Biochemist: The target is a DUF4232 domain-containing protein from Streptosporangiales, possibly just one domain of it: MKALIVTGAMLGTIAAATVPAQAAGAQAEAQPVQCTAGRLKAQVGRIDPAAGNRFAPLVLTNVSGRSCWTRGFVGLIMIDAHRDALTTRVRRDGPAGPRVVLAPGGRAVARLHWGAVETGAETSCPAPSGLLVIPPDERAFLDIPFKADRVCDHGLIRVGPLKKG

The starting binder is a nanobody, numbered sequentially along its chain: QVQLVESGGGLVQAGGSLRLSCAASGLTFSTSATGWFRQAPGKEREFVAAISTRGSTYYADSVKGRFTISRDNSKNTQYLQMNSLKPEDTAVYYCAAVQQDPGEDERFNLYWGQGTQVTVSS

Predicted structure:
């Protein structure tokens, strides 16, 4: 005595169509452009005294909507209260280091170091109220507040390389 | 000897336009950071616009979209096209250039023109 029970549940066989991998997933992300003055805001942070020495961070912020890279050392010109240029000597402190990539809102920091004690026959030192900051490789100006009582050795500022902040 | 000479200032009604020129001698604009600053009566001199050695342009927020900086390297001259002028644009406009001296103790020499008066009446 035969009993054949055929239970057919036809849930439809969906043929797996092989979809070729989308070429969009292979697109290389565009390389960021170099940070220029138009993409940056600058500020000098708190000045830390240490005997006759002064230290401050110079902070560059990417205020554009795109990533950009920077590397090396800024140029500086100190400005007095009358907006006249003060004697400024920039000495690079250490090697340049690698490129720093700044996402939107990202920060790069250079360490500033100067002396506040007269040297040699010096009887007065530059006293800035402003600073023109010249980003690396792009000769342009960022004009910012910078108030210091004295920048001695004829306006010598030692500038560290830009590092990710 | 570096000289920067501005021209093209004057009196204009609000909504009008002016084009300032700055011609240089003793300094080459194509290898210098150059720009424009302005000083209104009783105020500090402020940044207006700059053009980099690579031709990238930068503007103060107060003038962006209204002013255009450009450079003609063959004439060693930079320009500031000022459109949609407002009374608050009234100032003496100064051409500026920065020249870098090479070496371990780098110096950045800042040069100014004598200025040109721009007056915008309402």
């Amino acid at each position: 005595m035969k009993a054949l029970i055929v239970t057919g549940a036809m849930l439809g066989t969906i043929a797996a169509a092989t979809v070729p991998a989308q070429a969009a997933g292979a697109q290389a992300e565009a390389q960021p452009v170099q940070c220029t003055a138009g993409r940056l805001k600058a500020q000098v942070g708190r000045i830390d005294p240490a005997a006759g020495n002064r230290f401050a961070p110079l902070v560059l912020t990417n205020v554009s909507g795109r990533s950009c890279w920077t590397r090396g050392f800024v140029g500086l010109i100190m400005i007095d209260a009358h907006r006249d240029a003060l004697t400024t000597r920039v000495r690079r402190d250490g090697p340049a280091g690698p490129r720093v990539v700044l996402a939107p809102g990202g920060r790069a920091v250079a360490r500033l170091h100067w002396g506040a004690v007269e040297t040699g026959a010096e009887t007065s030192c530059p006293a800035p109220s402003g600073l023109l900051v010249i980003p690396p490789d792009e000769r342009a100006f960022l004009d910012i507040p910078f108030k210091a009582d004295r920048v001695c050795d004829h306006g010598l500022i030692r500038v560290g390389p830009l590092k990710k902040g | 000897q570096v000289q920067l000479v501005e021209s093209g200032g004057g009196l204009v009604q609000a909504g009008g336009s002016l084009r300032l020129s700055c011609a240089a001698s003793g300094l080459t604009f194509s290898t210098s950071a150059t720009g424009w600053f302005r000083q209104a009566p009783g105020k500090e001199r402020e940044f207006v616009a700059a053009i980099s050695t690579r031709g990238s342009t930068y503007y103060a927020d107060s003038v962006k979209g209204r002013f255009t900086i450009s450079r003609d390297n063959s004439k060693n001259t930079q320009y500031l096209q000022m459109n949609s002028l407002k009374p608050e644009d009234t100032a003496v406009y100064y051409c500026a250039a920065v020249q870098q001296d090479p070496g371990e103790d780098e110096r950045f020499n800042l040069y100014w023109g004598q200025g040109t008066q721009v007056t915008v009446s309402s």

Where does it sit?

Structural biologist: No assay lies behind any of this; the structures and all effects on binding are a model's predictions. The nanobody's CDR1 and CDR2 meet the target's loop from Glu138 to Ala140 and the adjoining Phe141. CDR3 covers hydrophobic strand residues, including Ile77, Leu132 and Ile134, and reaches Arg89, Arg91 and Arg92. Each design is compared with the parent, the best so far.

Biochemist: What does the swap S52D do in CDR2?

Structural biologist: It comes out far behind in the prediction. Ser52 hydrogen-bonds to the target's Glu138, whereas the aspartate design has no reliable placement. A larger, negatively charged side chain probably sits poorly against that carboxylate.

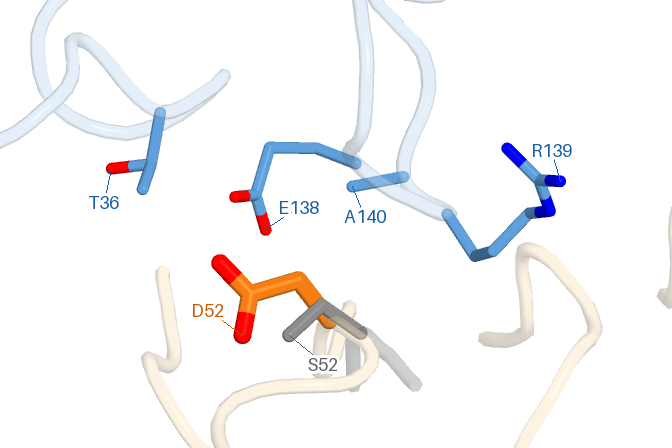
S52D near the target's Thr36, Glu138, Arg139 and Ala140, with the old side chain gray, the new one orange and target residues blue. In every panel, a dashed line is a polar contact in that particular model; some don't hold up in repeat predictions, and the text doesn't count them.

Biochemist: And E104D, in CDR3?

Structural biologist: That is predicted to boost binding and becomes the parent. Glu104 only grazes the target's Val90 and Arg91, and the shorter Asp104 makes no lasting contact. The binder's Val98 gains contact with target Ile134, but its Asp105 loses salt bridges to Arg89 and Arg91. These changes don't readily explain the gain.

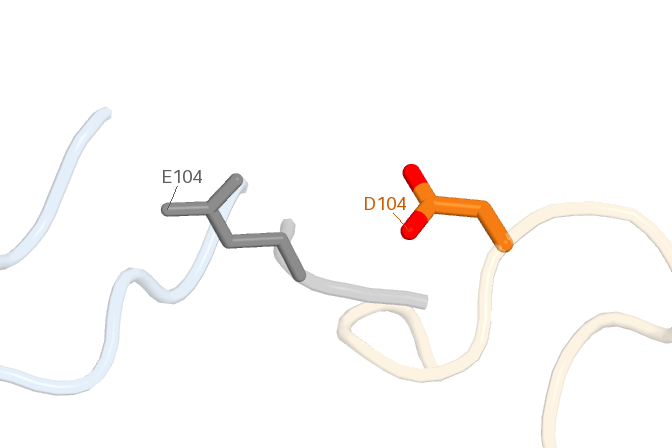
E104D, with the old binder laid onto the new pose and no target residue close enough to draw.

Biochemist: What about S52N, R54G and Q100I together?

Structural biologist: They are predicted to diminish binding sharply. The original side chains hydrogen-bond to the target's Glu138, Gln34 and Arg139, respectively, and the new complex is too uncertain to read. Glycine and isoleucine cannot make side-chain hydrogen bonds, which may matter, but no single swap can be blamed.

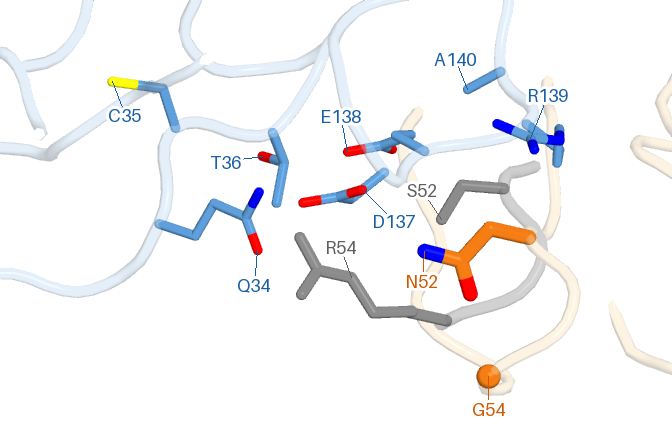
S52N and R54G, with target residues including Gln34, Glu138 and Arg139.

Biochemist: How do R54K, E106L and N109S fare?

Structural biologist: This design comes out far ahead in the prediction and is the new parent. Lys54 bonds to the backbone of target Asp137, where arginine reached Gln34. Leu106 gives up glutamate's salt bridge to target Arg91, keeps contact with Val90 and lies against Arg92, which gains a salt bridge from the binder's Asp105. Position 109 only brushes target Ile77 either way. Leucine plausibly suits the valine and the hydrocarbon stem of Arg92, though the swaps share the credit.

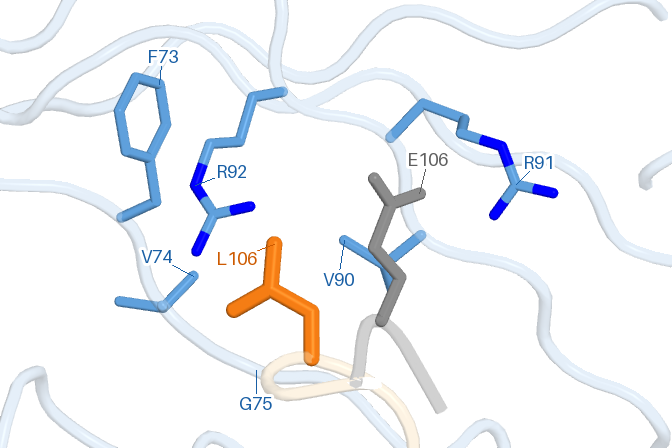
E106L among target residues including Val90, Arg91 and Arg92.

Biochemist: Suppose we take K54G with L106E.

Structural biologist: The pair falls far behind in the prediction. Gly54 loses lysine's bond to target Asp137. Glu106 recovers the Arg91 salt bridge, but leucine's contacts with Val90 and Arg92 go, as does the bridge from the binder's Asp105. The recovered charge pair apparently cannot offset the combined losses.

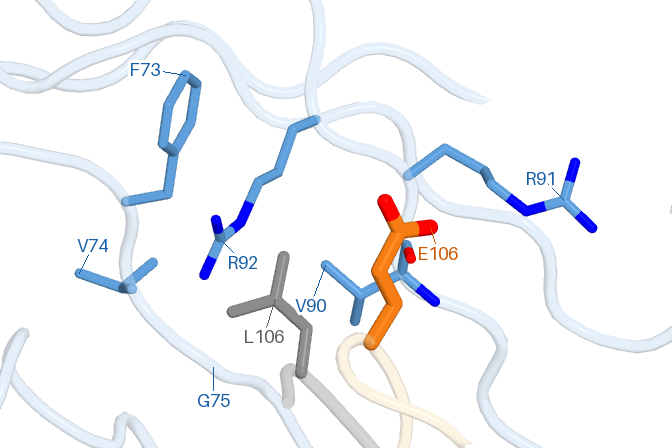
L106E beside the target's Val90, Arg91 and Arg92.

Biochemist: And L106E with G35M?

Structural biologist: Predicted binding is again greatly diminished, and the model cannot settle on a complex. The parent's Gly35, in CDR1, lies just within reach of target Phe141, so methionine may crowd it. Leucine's nonpolar contact is removed too, leaving the cause ambiguous.

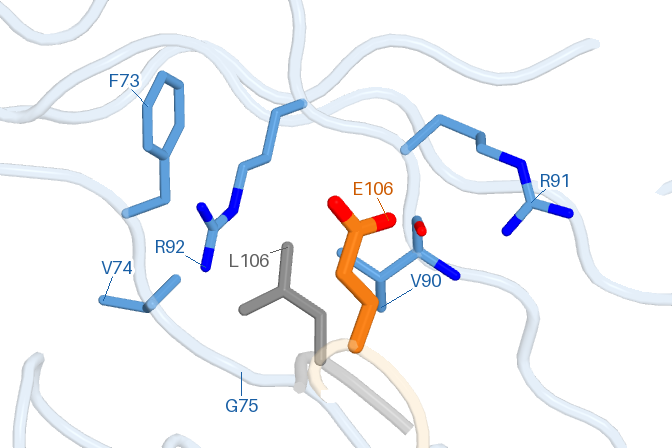
L106E with the target's Phe73 to Gly75 and Val90 to Arg92.

Biochemist: What happens with A33F alone?

Structural biologist: It lands far behind in the prediction. Ala33 in CDR1 nestles against the target's Arg139, Ala140 and Phe141, and with phenylalanine no dependable pose emerges. I infer that the space fits a methyl group but not a ring.

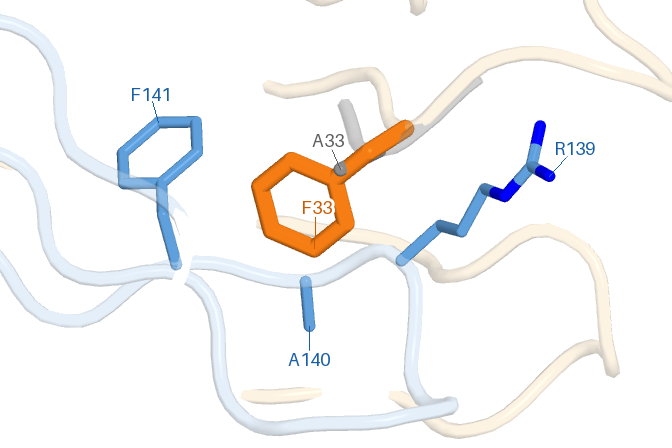
A33F beside the target's Arg139, Ala140 and Phe141.

Biochemist: How about L106F and L110F in CDR3?

Structural biologist: Together they are predicted to diminish binding substantially. Phe106 keeps the target's Val90 and Arg92 and adds Phe73, while Phe110 keeps Ala85 and Leu132 and adds Ile79. The extra contacts don't account for the loss; perhaps one or both rigid rings fit less comfortably than leucine.

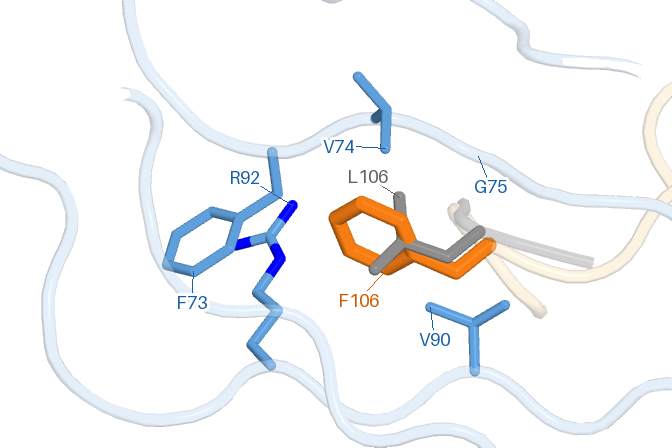
L106F near the target's Phe73, Val90 and Arg92.

Biochemist: What of A33M, T53I and F108V?

Structural biologist: The prediction puts them far behind, with no trustworthy pose. In the parent, Thr53 makes a backbone-to-backbone hydrogen bond with target Arg139, and Phe108 covers Gly75, Ile77, Ile134 and Arg139. Valine would cover less of that patch, and methionine may overfill Ala33's niche, but the effects can't be separated.

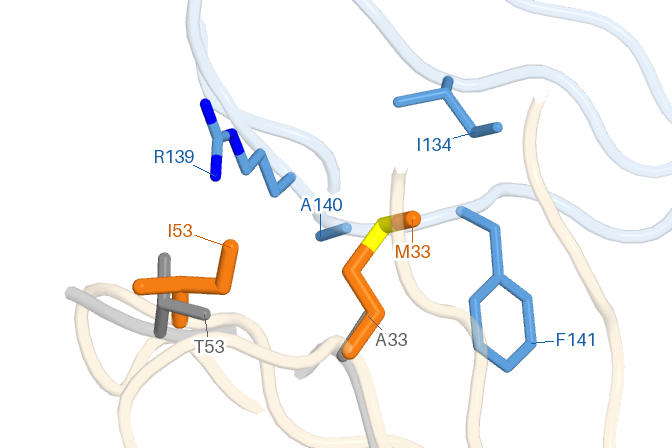
A33M and T53I with the target's Ile134, Arg139, Ala140 and Phe141.

Biochemist: And T53D with V98I?

Structural biologist: This design comes out ahead in the prediction and takes over as parent. Asp53 keeps threonine's contacts with target Arg139 and adds a hydrogen bond to its backbone, despite the like charge of nearby Glu138. Ile98 retains the target's Ile77 and Phe141 and reaches Leu132, so its extra carbon may fill a hydrophobic gap. Either swap could be responsible.

Elsewhere, the binder's Phe37 and Arg45 gain contacts with target Arg83, and Lys54 bonds to Gln34. Its Tyr58 loses touch with Ala140, and its Phe108 with Arg139.

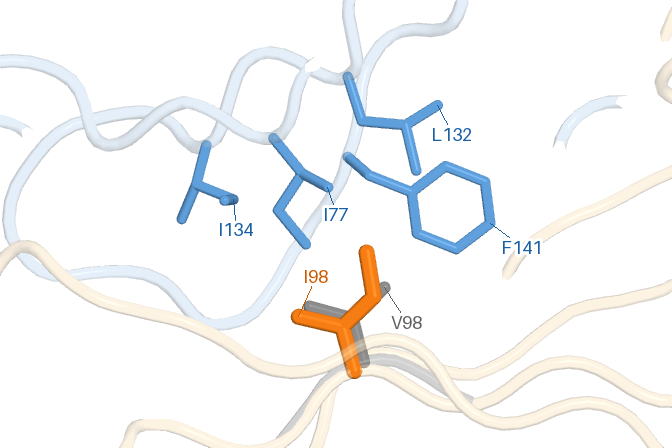
V98I amid the target's Ile77, Leu132, Ile134 and Phe141.

Biochemist: What does T31D do in CDR1?

Structural biologist: Predicted binding is essentially unchanged, so the parent stays. Threonine and aspartate both merely skim target Arg139, and the added charge finds no salt bridge.

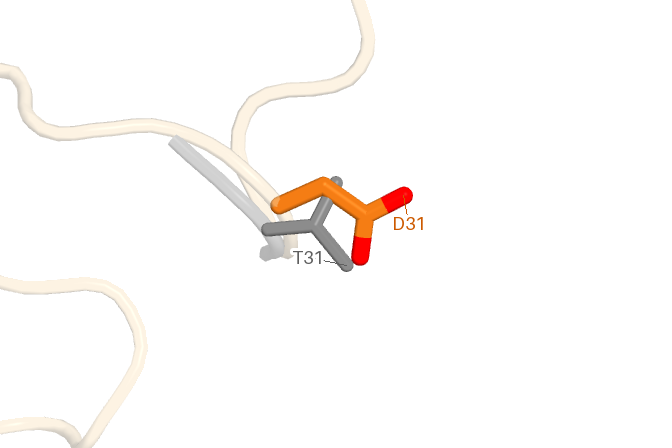
T31D, with no target residue near enough to be drawn.

Biochemist: How do A33N, A50P and D53P turn out?

Structural biologist: They trail far behind in the prediction. Asn33 only grazes the target loop that alanine fitted against, Pro50 touches Ala140 instead of Phe141, and Pro53 loses the bonds to Arg139. The binder's framework also lets go of target Arg83. Proline restricts the backbone and lacks an amide hydrogen, so it may distort CDR2, though Asn33 could contribute.

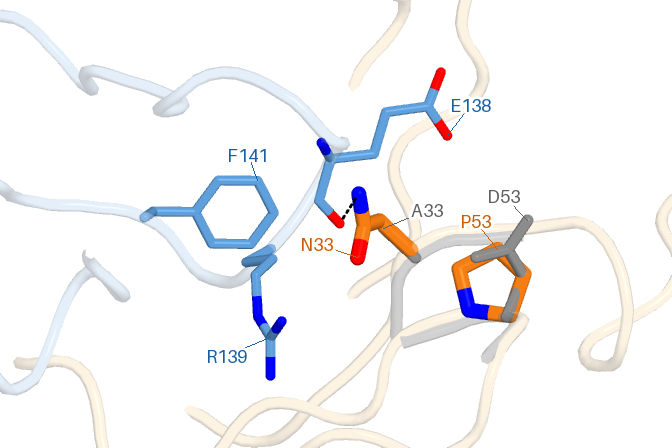
A33N and D53P near the target's Glu138, Arg139 and Phe141, with the old binder laid onto the new pose.

Biochemist: And A33K, Y58P and L106I?

Structural biologist: They are predicted to diminish binding severely, leaving the nanobody's position uncertain. The parent's Tyr58 rests on the target's Ala37, Gly38 and Phe141 and hydrogen-bonds to the Phe141 backbone, which proline could hardly reproduce. Lysine also brings bulk and positive charge toward target Arg139. The subtler swap at 106 can't be judged in that company.

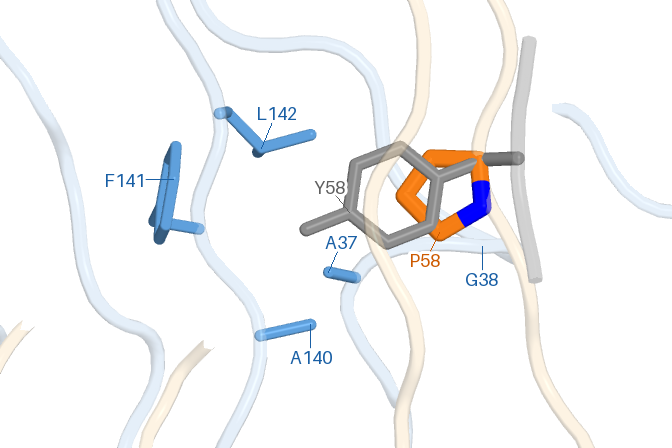
Y58P with target residues including Ala37, Gly38 and Phe141.

Biochemist: What about A50D by itself?

Structural biologist: It comes out well behind in the prediction, a large drop. Asp50 keeps alanine's contact with target Phe141 and adds a bond to its backbone. However, the binder loses three-way support nearby: the hydrogen bonds from Lys54 to Gln34, Ser56 to Gly38 and Tyr58 to Phe141. Burying a charge beside that ring probably costs energy and unsettles CDR2.

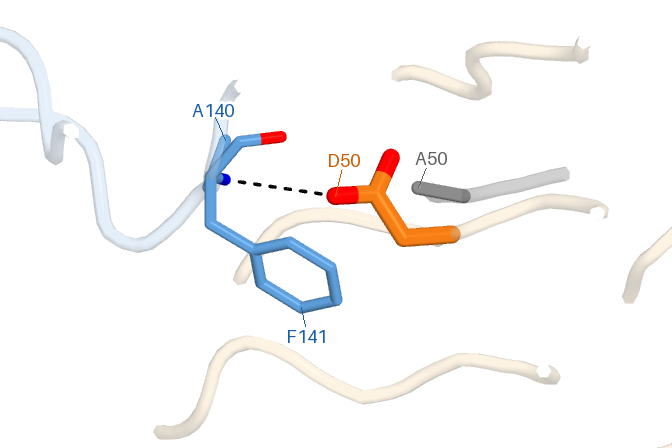
A50D next to the target's Ala140 and Phe141.

Biochemist: Does T31L change anything?

Structural biologist: It comes out level with the parent in the prediction and isn't kept. Leucine, like threonine, hardly reaches target Arg139, although the binder's Ile98 slips off Leu132. Position 31 seems too peripheral for its chemistry to matter much.

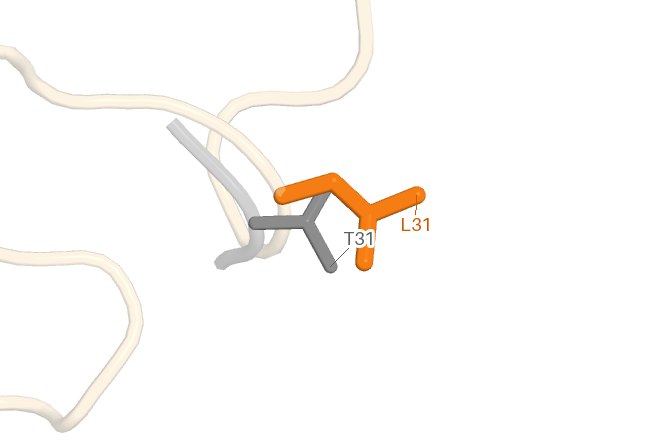
T31L, with no target residue within drawing range.

Biochemist: And S32Y with A33S?

Structural biologist: That pair is predicted to diminish binding. Tyr32, like serine, stays at the fringe of target Arg139. Ser33 adds a bond to the Arg139 backbone but loses alanine's contact with Phe141, while the binder's Ile98 shifts from Leu132 to Ile134. A methyl may suit that niche better than a polar group, though the tyrosine could also be at fault.

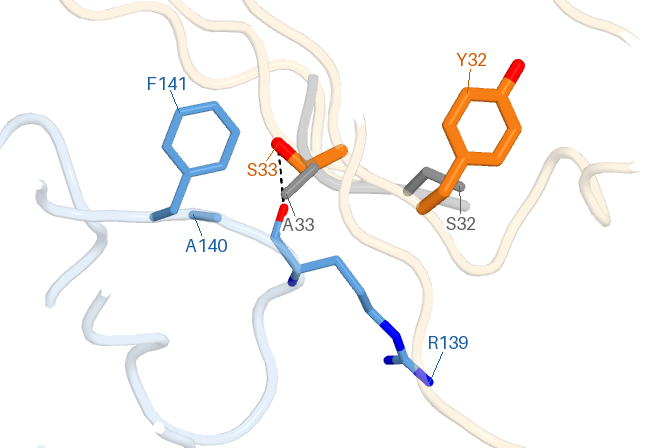
A33S and S32Y by the target's Arg139, Ala140 and Phe141.

Biochemist: Which design is best overall?

Structural biologist: The one carrying T53D, R54K, V98I, E104D, E106L and N109S. It comes out far ahead of the start in the prediction, with a confidently modelled interface: QVQLVESGGGLVQAGGSLRLSCAASGLTFSTSATGWFRQAPGKEREFVAAISDKGSTYYADSVKGRFTISRDNSKNTQYLQMNSLKPEDTAVYYCAAIQQDPGDDLRFSLYWGQGTQVTVSS

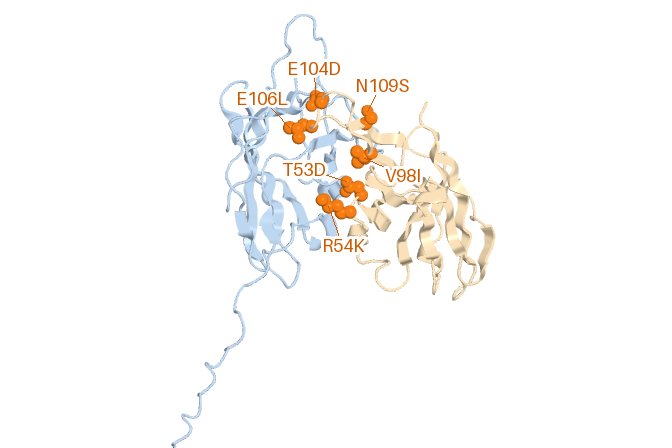
The final complex, with the target pale blue, the binder pale orange and side chains that differ from the start as orange spheres.

Biochemist: So what does this target want from a binder?

Structural biologist: The predictions favor a close fit around the target's Phe141, with small alanines at binder positions 33 and 50 and aromatic Phe37, Phe47 and Tyr58 around them. Polar side chains supply the neighboring hydrogen bonds: Ser52 to target Glu138, Asp53 and Gln100 to Arg139, and Lys54 to Gln34.

In CDR3 they favor hydrophobic Ile98, Phe108 and Leu110 over the target's Ile77, Leu132 and Ile134, plus Leu106 against Val90 and Arg92, with Asp105 pairing with that arginine. The framework's Arg45 and Trp112 hold target Arg83, while binder position 31 looks tolerant.

They argue against bulk at 33 and aspartate at 50 or 52. Less certainly, since the swaps come in combinations, they disfavor prolines in CDR2, glycine at 54, glutamate at 106 and phenylalanines at both 106 and 110.